# Mutating a minibinder against Allobaculum flavodoxin

The target is flavodoxin from Allobaculum.

Target sequence: MNIQIVYFSASGITAKAARRLGDLTNSPVFEIEPAVPYTASDLDWTNKTSRSTLEMKKPMAPVDVKTLPDHLDCDTLLIGFPVWWYQAPSIINTFLSKVDTAGMKVAPFITSGGSGMEGVESQLERNFPKIDWKQGLRITPQTTDAQLNAWIESLN

Starting binder sequence: KKKIADLTDAELNEKVKLISVEMKKVIGIAQPKSMLRDYLRRIGSGEAKARSKDFQEILKKYFQ

Structure prediction before any mutation:
């Protein structure tokens, strides 16, 4: 199994989970960054005109990404993000629209929201039906290395 | 009406259900109830503040 980890992180919580996975699997980690960083006011989900709220009203509309990898040289892609509005953030949809995942198994990991994984998985499968989606994992501070390794092994 | 800090867990869960419905109407998309619950707890404890005018108006309907 040849793993690539990619992630978007707004607050650093997903970044920690991605680095932890990279260390456990000895695999490369790539950050999906917006061209313009999100500010705290951009992330105010209670404000109907905040940047993140406006983006998530049209979640498949493109978001400017700072850098894309030249290509993904892996058979297994782990893609991590916080849950926004029961979904992957718009930048994840943009990334997946711009990279070639042919021949890859793709598995999401999330670091926020309680019981959001099933809804997130359903929406990703609906939006990207040609991707070979595998079961994702919600990662918390209580998630053990054994649980992470068991999840990774289940992707084989 | 009670203050957020004075709610039991059961009372808070009931308010979260009602507020979640109203936020969807006002903001236009739904939020995870767990995110709303955690935010209300932090507001009640003083760790956070309701910043948006729309959210402040919703909270006034349910809390002192």
């Amino acid at each position: 199994m040849n793993i690539q980890i990619v992630y978007f992180s707004a607050s650093g919580i997903t970044a920690k989970a991605a680095r932890r996975l990279g260390d456990l699997t000895n695999s490369p980690v790539f950050e999906i960054e917006p061209a313009v960083p999100y500010t705290a006011s951009d992330l105010d989900w209670t404000n109907k005109t905040s940047r993140s709220t406006l983006e998530m009203k049209k979640p498949m509309a493109p978001v400017d990404v700072k850098t894309l990898p030249d290509h993904l040289d892996c058979d297994t892609l782990l893609i991590g993000f916080p849950v926004w509005w029961y979904q992957a953030p718009s930048i994840i949809n943009t990334f997946l629209s711009k990279v070639d995942t042919a021949g890859m198994k793709v598995a999401p990991f999330i670091t926020s929201g309680g019981s959001g994984m099933e809804g997130v998985e359903s929406q990703l499968e609906r939006n990207f039906p040609k991707i070979d989606w595998k079961q994702g994992l919600r990662i918390t501070p209580q998630t053990t290395d054994a649980q992470l390794n068991a999840w990774i092994e289940s992707l084989n | 009406k009670k203050k957020i800090a004075d709610l039991t867990d059961a009372e808070l869960n009931e308010k979260v259900k009602l507020i979640s419905v109203e936020m969807k109407k006002v903001i236009g998309i739904a939020q995870p109830k767990s995110m709303l619950r955690d935010y209300l707890r932090r507001i009640g404890s003083g760790e956070a503040k309701a910043r948006s005018k729309d959210f402040q108006e919703i909270l006034k309907k349910y809390f002192q």

All structures and binding changes here are computed, not measured, and reflect how a structure prediction model rates each variant's interface.

## Candidate 1: Lys33→Tyr/Asp54→Asn

Lys33→Tyr/Asp54→Asn ranks lower than the starting design, which stays the parent, the best design so far and the base for the next mutation. Binder Lys33, in helix 2, only grazes target Tyr86, while Asp54, in helix 3, forms a salt bridge with target Lys48. Neutral asparagine cannot keep that charge pairing. This is a plausible cost, but the variant has no reliable pose and either mutation could be responsible.

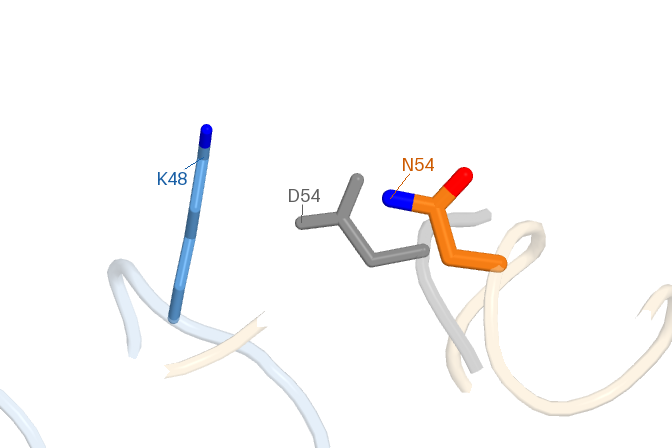
Asp54→Asn beside target Lys48, with the old side chain in gray, the new one in orange and the target residue in blue. These views use one predicted model apiece and draw its polar contacts as dashes; the text counts only contacts that most of the models share.

## Candidate 2: Ile29→Leu

Ile29→Leu is predicted to boost binding and is carried forward. The residue lies in the loop between binder helices 1 and 2, where both side chains rest against target Met56, Lys57 and Trp85. With size and partners unchanged, the gain probably comes from shape: leucine branches one carbon farther from the backbone, which may suit this largely nonpolar patch.

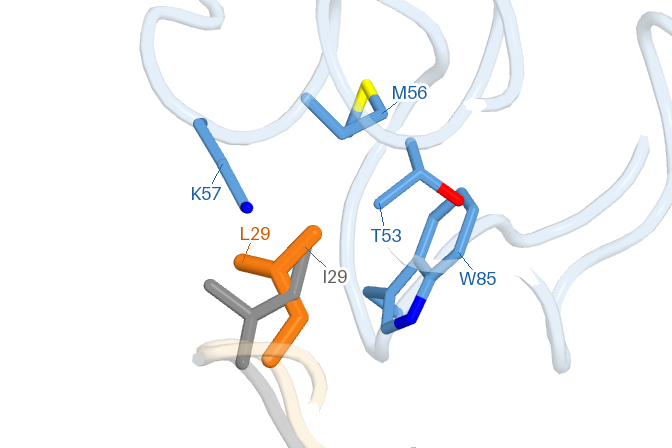
Ile29→Leu with target Thr53, Met56, Lys57 and Trp85.

## Candidate 3: Gln31→Phe

With Gln31→Phe, predicted binding is weaker, so the parent keeps glutamine. This loop residue lies against target Trp45 and Trp85. Phenylalanine retains both and reaches target Thr46, while binder Pro32 picks up Trp85. However, binder Met23 loses Trp45, and binder Asp54 no longer packs against target Lys48. The bulky ring may gain local contacts by shifting the rest of the interface.

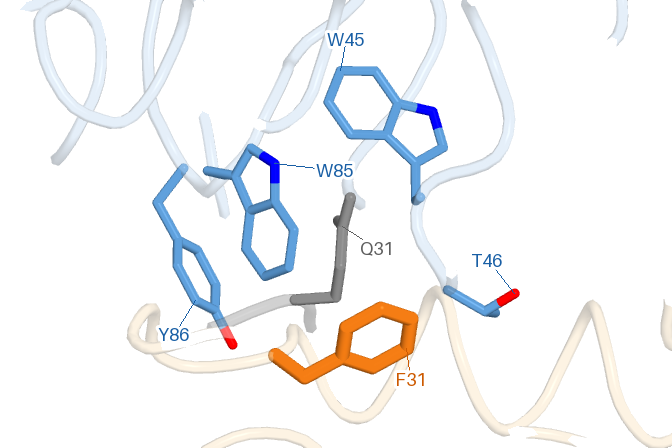
Gln31→Phe among target Trp45, Thr46, Trp85 and Tyr86.

## Candidate 4: Pro32→Val

Pro32→Val ranks far lower than the parent. The proline, just before binder helix 2, sits against target Tyr86, whereas the valine variant cannot be placed with confidence. Valine is also small and nonpolar, so the missing feature may be the proline ring, which restricts the backbone and could hold the loop in shape.

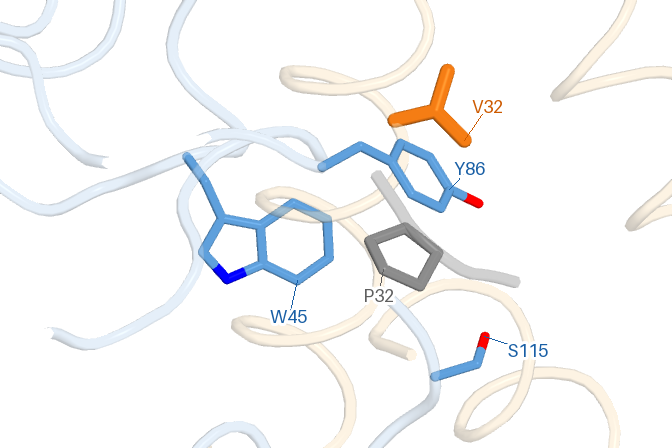
Pro32→Val, overlaid on the parent's pose, near target Trp45, Tyr86 and Ser115.

## Candidate 5: Ile27→Thr/Asp54→His

For Ile27→Thr/Asp54→His, predicted binding is sharply reduced. Ile27, in binder helix 1, touches target Thr46 and Lys48, and its backbone hydrogen-bonds to target Lys57. Threonine offers less nonpolar surface, and histidine removes the negative charge that binder Asp54 presents to Lys48. No dependable pose emerges, and the two effects cannot be separated.

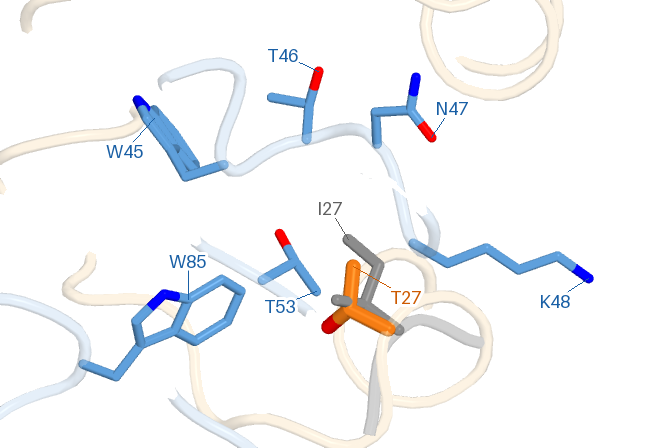
Ile27→Thr with nearby target residues, including Trp45, Thr46, Lys48 and Trp85.

## Candidate 6: Ala30→Asp/Tyr39→Leu

Ala30→Asp/Tyr39→Leu ranks higher and becomes the parent. In the binder loop, Ala30 only brushes target Trp85 and Tyr86, while the longer aspartate settles against Tyr86. In helix 2, Leu39 keeps the tyrosine's contact with target Trp45 but gives up Thr46, and binder Met23 also loses Trp45. Better contact with Tyr86 may outweigh these losses, or leucine may fit Trp45 more comfortably. Neither mutation is tested alone.

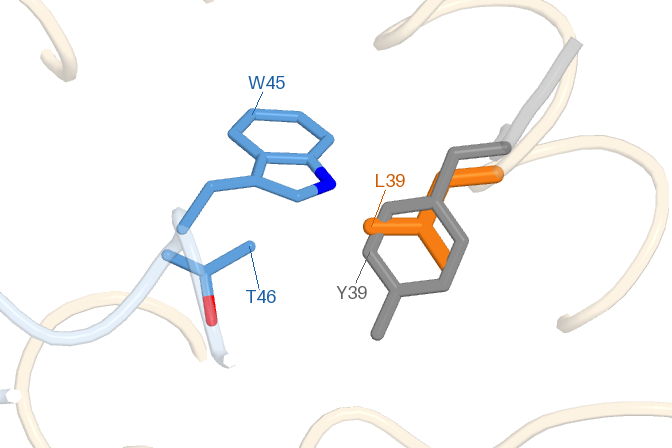
Tyr39→Leu beside target Trp45 and Thr46.

## Candidate 7: Leu29→Ile

The reversal Leu29→Ile is predicted to diminish binding greatly. Both residues meet target Met56, Lys57 and Trp85, so the contacts alone do not explain the drop. Leucine now outranks its isomer in two backgrounds, which supports the idea that the position of the branch matters in this loop.

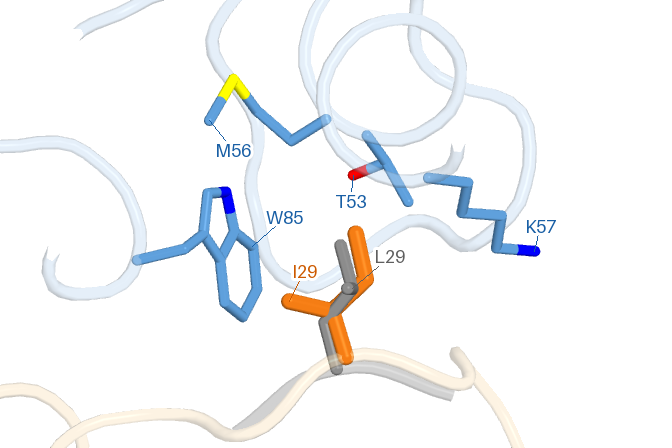
Leu29→Ile facing target Thr53, Met56, Lys57 and Trp85.

## Candidate 8: Leu29→Phe/Phe55→Met

Leu29→Phe/Phe55→Met gives much weaker predicted binding. In the parent, Leu29 occupies the patch formed by target Met56, Lys57 and Trp85, and Phe55, in helix 3, leans on target Thr46. The variant's placement is uncertain. A ring may be too large at position 29, flexible methionine may support Thr46 poorly, or both may contribute.

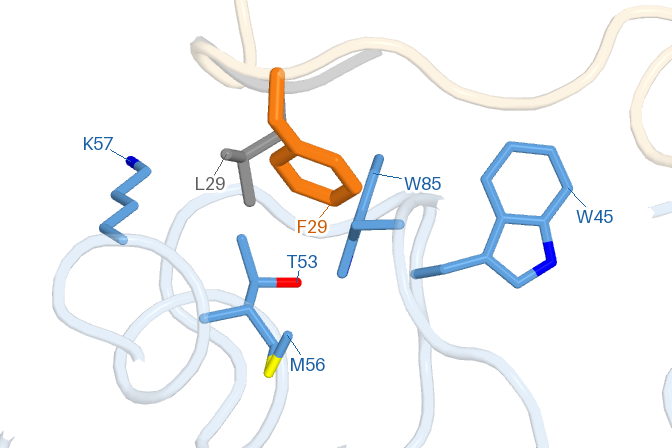
Leu29→Phe, superposed on the parent's pose, with target residues including Met56, Lys57 and Trp85.

## Candidate 9: Phe55→Tyr

After Phe55→Tyr, the design ranks far lower. Tyrosine still touches target Thr46, and binder Ser52 even gains packing against that threonine, so no lost contact accounts for the result. One possibility is that the added hydroxyl lands where there is little room or no partner for a polar group.

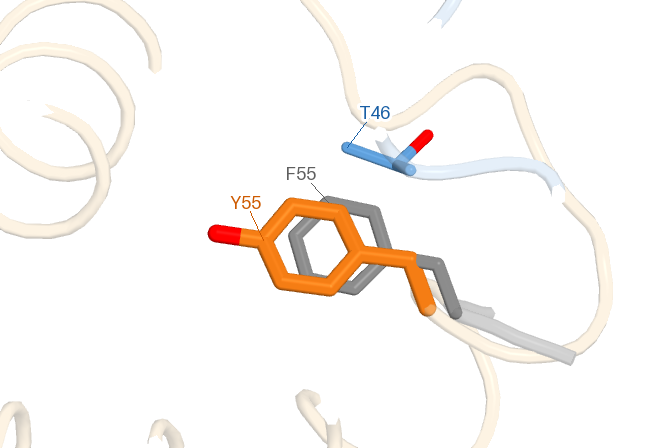
Phe55→Tyr next to target Thr46.

## Candidate 10: Leu29→Arg

Leu29→Arg leaves predicted binding greatly reduced. Arginine keeps target Trp85 and hydrogen-bonds to the backbone of target Met56, but gives up leucine's packing against Met56 and Lys57. Binder Ile27 gains target Trp45 while losing its backbone bond to Lys57. Binder Asp30 leaves target Tyr86, and the salt bridge from binder Asp54 to target Lys48 breaks. Fitting a long, charged side chain here appears to disturb more than the new hydrogen bond repays.

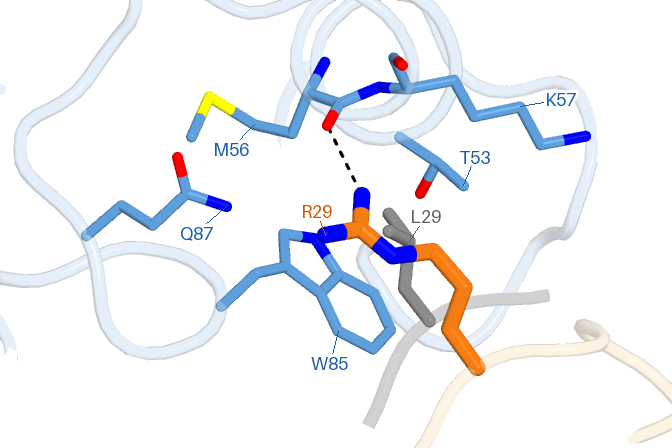
Leu29→Arg with target Thr53, Met56, Lys57, Trp85 and Gln87.

## Candidate 11: Phe55→Thr

Phe55→Thr is predicted to diminish binding severely. The parent's ring lies against target Thr46, but the variant yields no trustworthy complex to compare. Threonine is short, polar and less suited to a helix, so it may fail to reach the target or may loosen binder helix 3.

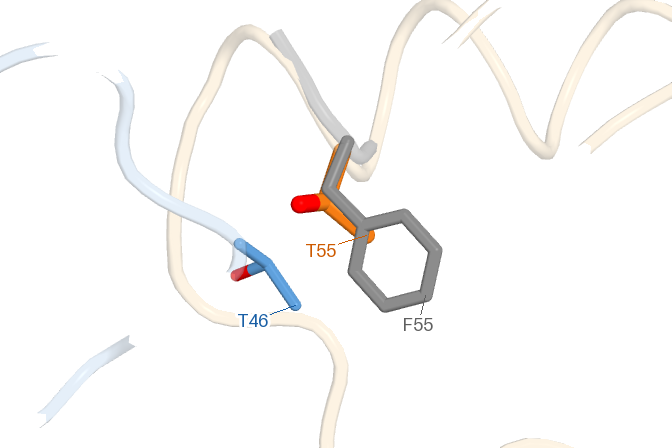
Phe55→Thr, laid over the parent's pose, beside target Thr46.

## Candidate 12: Phe55→His

With Phe55→His, predicted binding is far weaker. No well-defined pose shows whether the contact with target Thr46 survives. Histidine keeps a flat ring, but a smaller and more polar one. Together with tyrosine and threonine, it suggests that this position needs a large, fully nonpolar side chain and that aromaticity alone is insufficient.

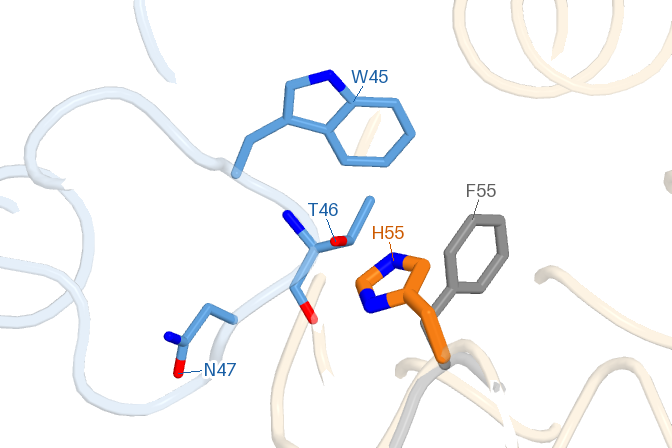
Phe55→His, overlaid on the parent's pose, with target Trp45, Thr46 and Asn47.

## Candidate 13: Asn13→Asp

Asn13→Asp leaves predicted binding essentially unchanged and is not carried forward. Neither residue, in binder helix 1, makes a lasting contact with the target. The added negative charge is probably too far from the interface to matter.

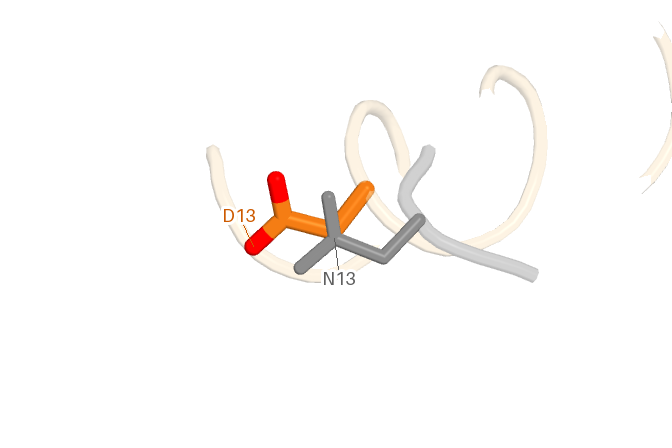
Asn13→Asp, with no target residue near enough to draw.

## Candidate 14: Asp30→Ile

Asp30→Ile ranks much lower than the parent. Aspartate rests against target Tyr86, whereas the isoleucine variant has no reliable bound arrangement. Earlier parents carry alanine here, so lost charge is unlikely to be the whole explanation. A bulky side chain that branches next to the backbone may be incompatible with the loop's shape.

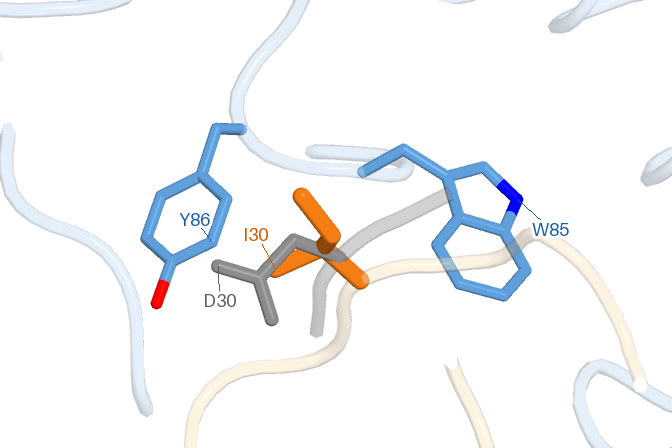
Asp30→Ile, superposed on the parent's pose, near target Trp85 and Tyr86.

## Candidate 15: Leu36→Tyr

Leu36→Tyr is predicted to boost binding greatly, and this candidate becomes the parent. Both side chains, in binder helix 2, contact target Trp45. The only difference elsewhere is that binder Ile27 loses target Lys48. Since no new partner appears, the gain may lie in the quality of the packing, with tyrosine offering the tryptophan a broad aromatic surface.

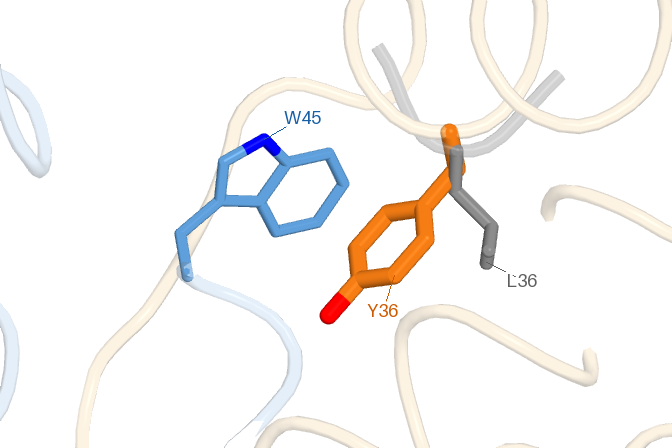
Leu36→Tyr beside target Trp45.

## Candidate 16: Tyr36→His

For Tyr36→His, predicted binding is much weaker, and tyrosine stays. Its contact with target Trp45 has no clear counterpart because the variant's pose is unresolved. Histidine is smaller than tyrosine and more polar than leucine, so it may lack the hydrophobic surface that both can offer Trp45.

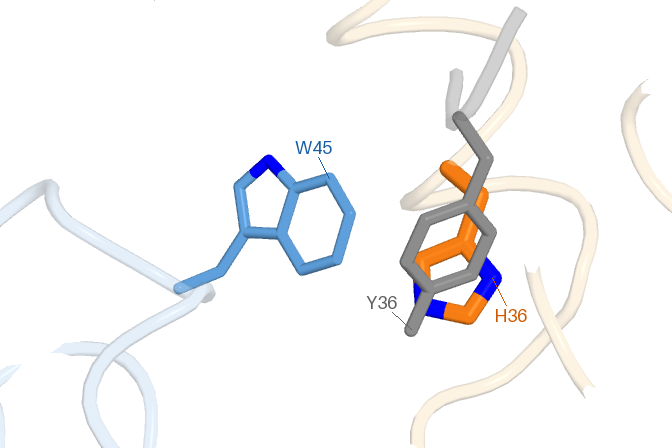
Tyr36→His next to target Trp45.

## Candidate 17: Gln31→Ile/Ser52→Glu

Gln31→Ile/Ser52→Glu ranks far lower. Binder Gln31 contacts target Trp45 and Trp85. Ser52, in the loop before binder helix 3, hydrogen-bonds to both the backbone and side chain of target Thr46 and touches Asn47. Glutamate is probably too long to reproduce those bonds, and isoleucine may fit the tryptophans poorly. The variant cannot be positioned reliably, and neither mutation can be singled out.

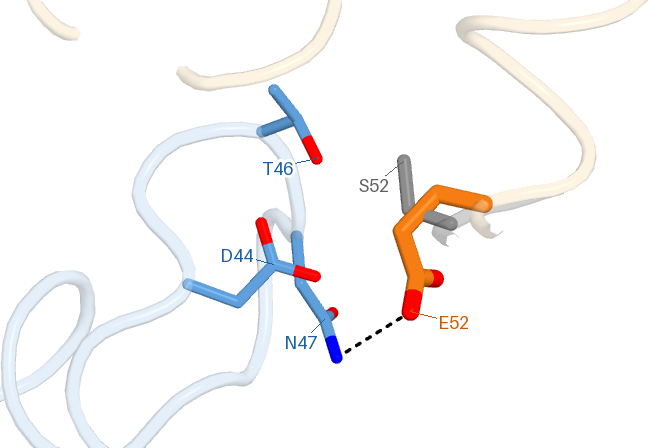
Ser52→Glu with target Asp44, Thr46 and Asn47.

## Candidate 18: Asp54→Glu

With Asp54→Glu, predicted binding is reduced. Glutamate preserves the salt bridge from binder helix 3 to target Lys48 and adds packing against it, so the contacts offer no clear cause. The longer side chain may cost more to hold in place, or may meet the lysine at a poorer angle.

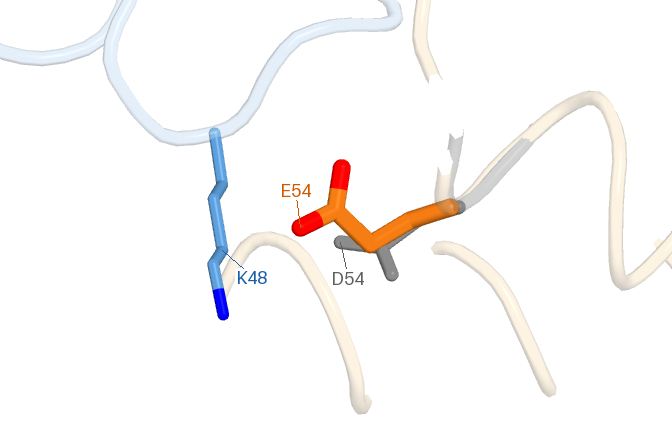
Asp54→Glu facing target Lys48.

## Candidate 19: Met35→Tyr

Met35→Tyr is predicted to diminish binding sharply. Like methionine, this helix 2 tyrosine lies against target Trp45, and it adds a hydrogen bond to that residue's backbone. However, binder Tyr36 and Leu39 both lose their contact with Trp45. The rigid ring seems to displace its neighbours from a surface that flexible methionine can share.

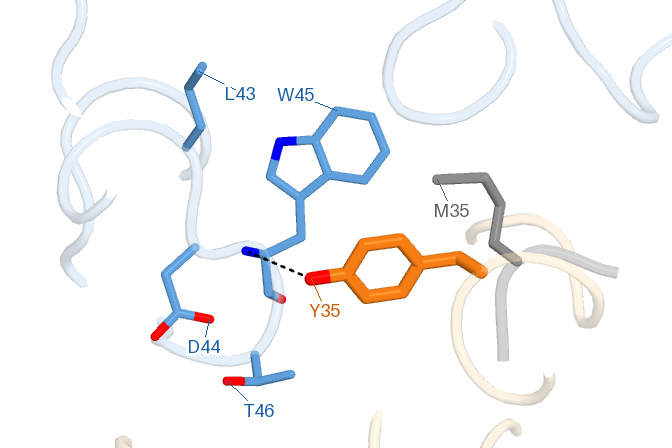
Met35→Tyr with target Leu43, Asp44, Trp45 and Thr46.

## The resulting design

Candidate 15 is the best overall and ranks far higher than the starting design, with a confidently predicted interface. It carries Ile29→Leu/Ala30→Asp/Leu36→Tyr/Tyr39→Leu.

Final binder sequence: KKKIADLTDAELNEKVKLISVEMKKVIGLDQPKSMYRDLLRRIGSGEAKARSKDFQEILKKYFQ

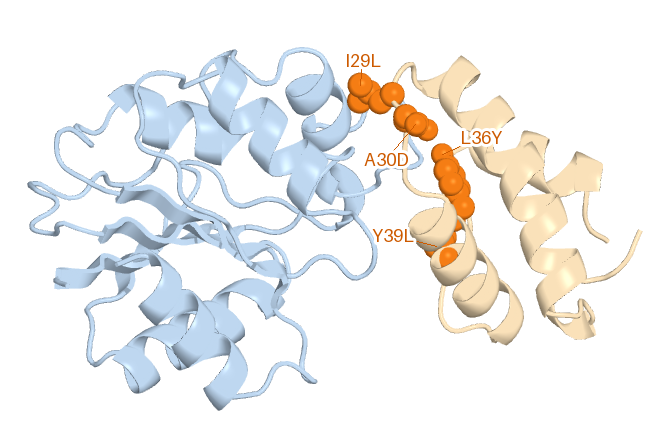
The final complex, with the target in pale blue, the binder in pale orange and side chains that differ from the start as orange spheres.

## What this target wants from a binder

The predictions favor shared hydrophobic packing around target Trp45, supplied by flexible Met35, aromatic Tyr36 and Leu39 in binder helix 2. Tyrosine gives the clearest gain at position 36 but a large loss at position 35, so the ring's placement matters.

In the binder's first interface loop, they favor leucine at position 29 against target Met56, Lys57 and Trp85, and Gln31 spanning target Trp45 and Trp85. Binder Asp30 and Pro32 cover target Tyr86, although Asp30 and Leu39 show their gain only as a pair. Isoleucine at 29 or 30 and valine at 32 all rank lower, which argues against branching next to the backbone in this loop.

Around target Thr46, the preferred design has nonpolar Met23, Ile27 and Phe55, with small, polar Ser52 providing hydrogen bonds. Ile27 also bonds through its backbone to target Lys57. Target Lys48 pairs with binder Asp54, where the shorter acid is preferred to glutamate.

The predictions argue against polar groups at binder position 55, histidine at 36, arginine at 29 and bulky rings at 31 or 35. An added contact or hydrogen bond is a poor guide by itself, because several candidates gain one, lose established contacts elsewhere and rank lower.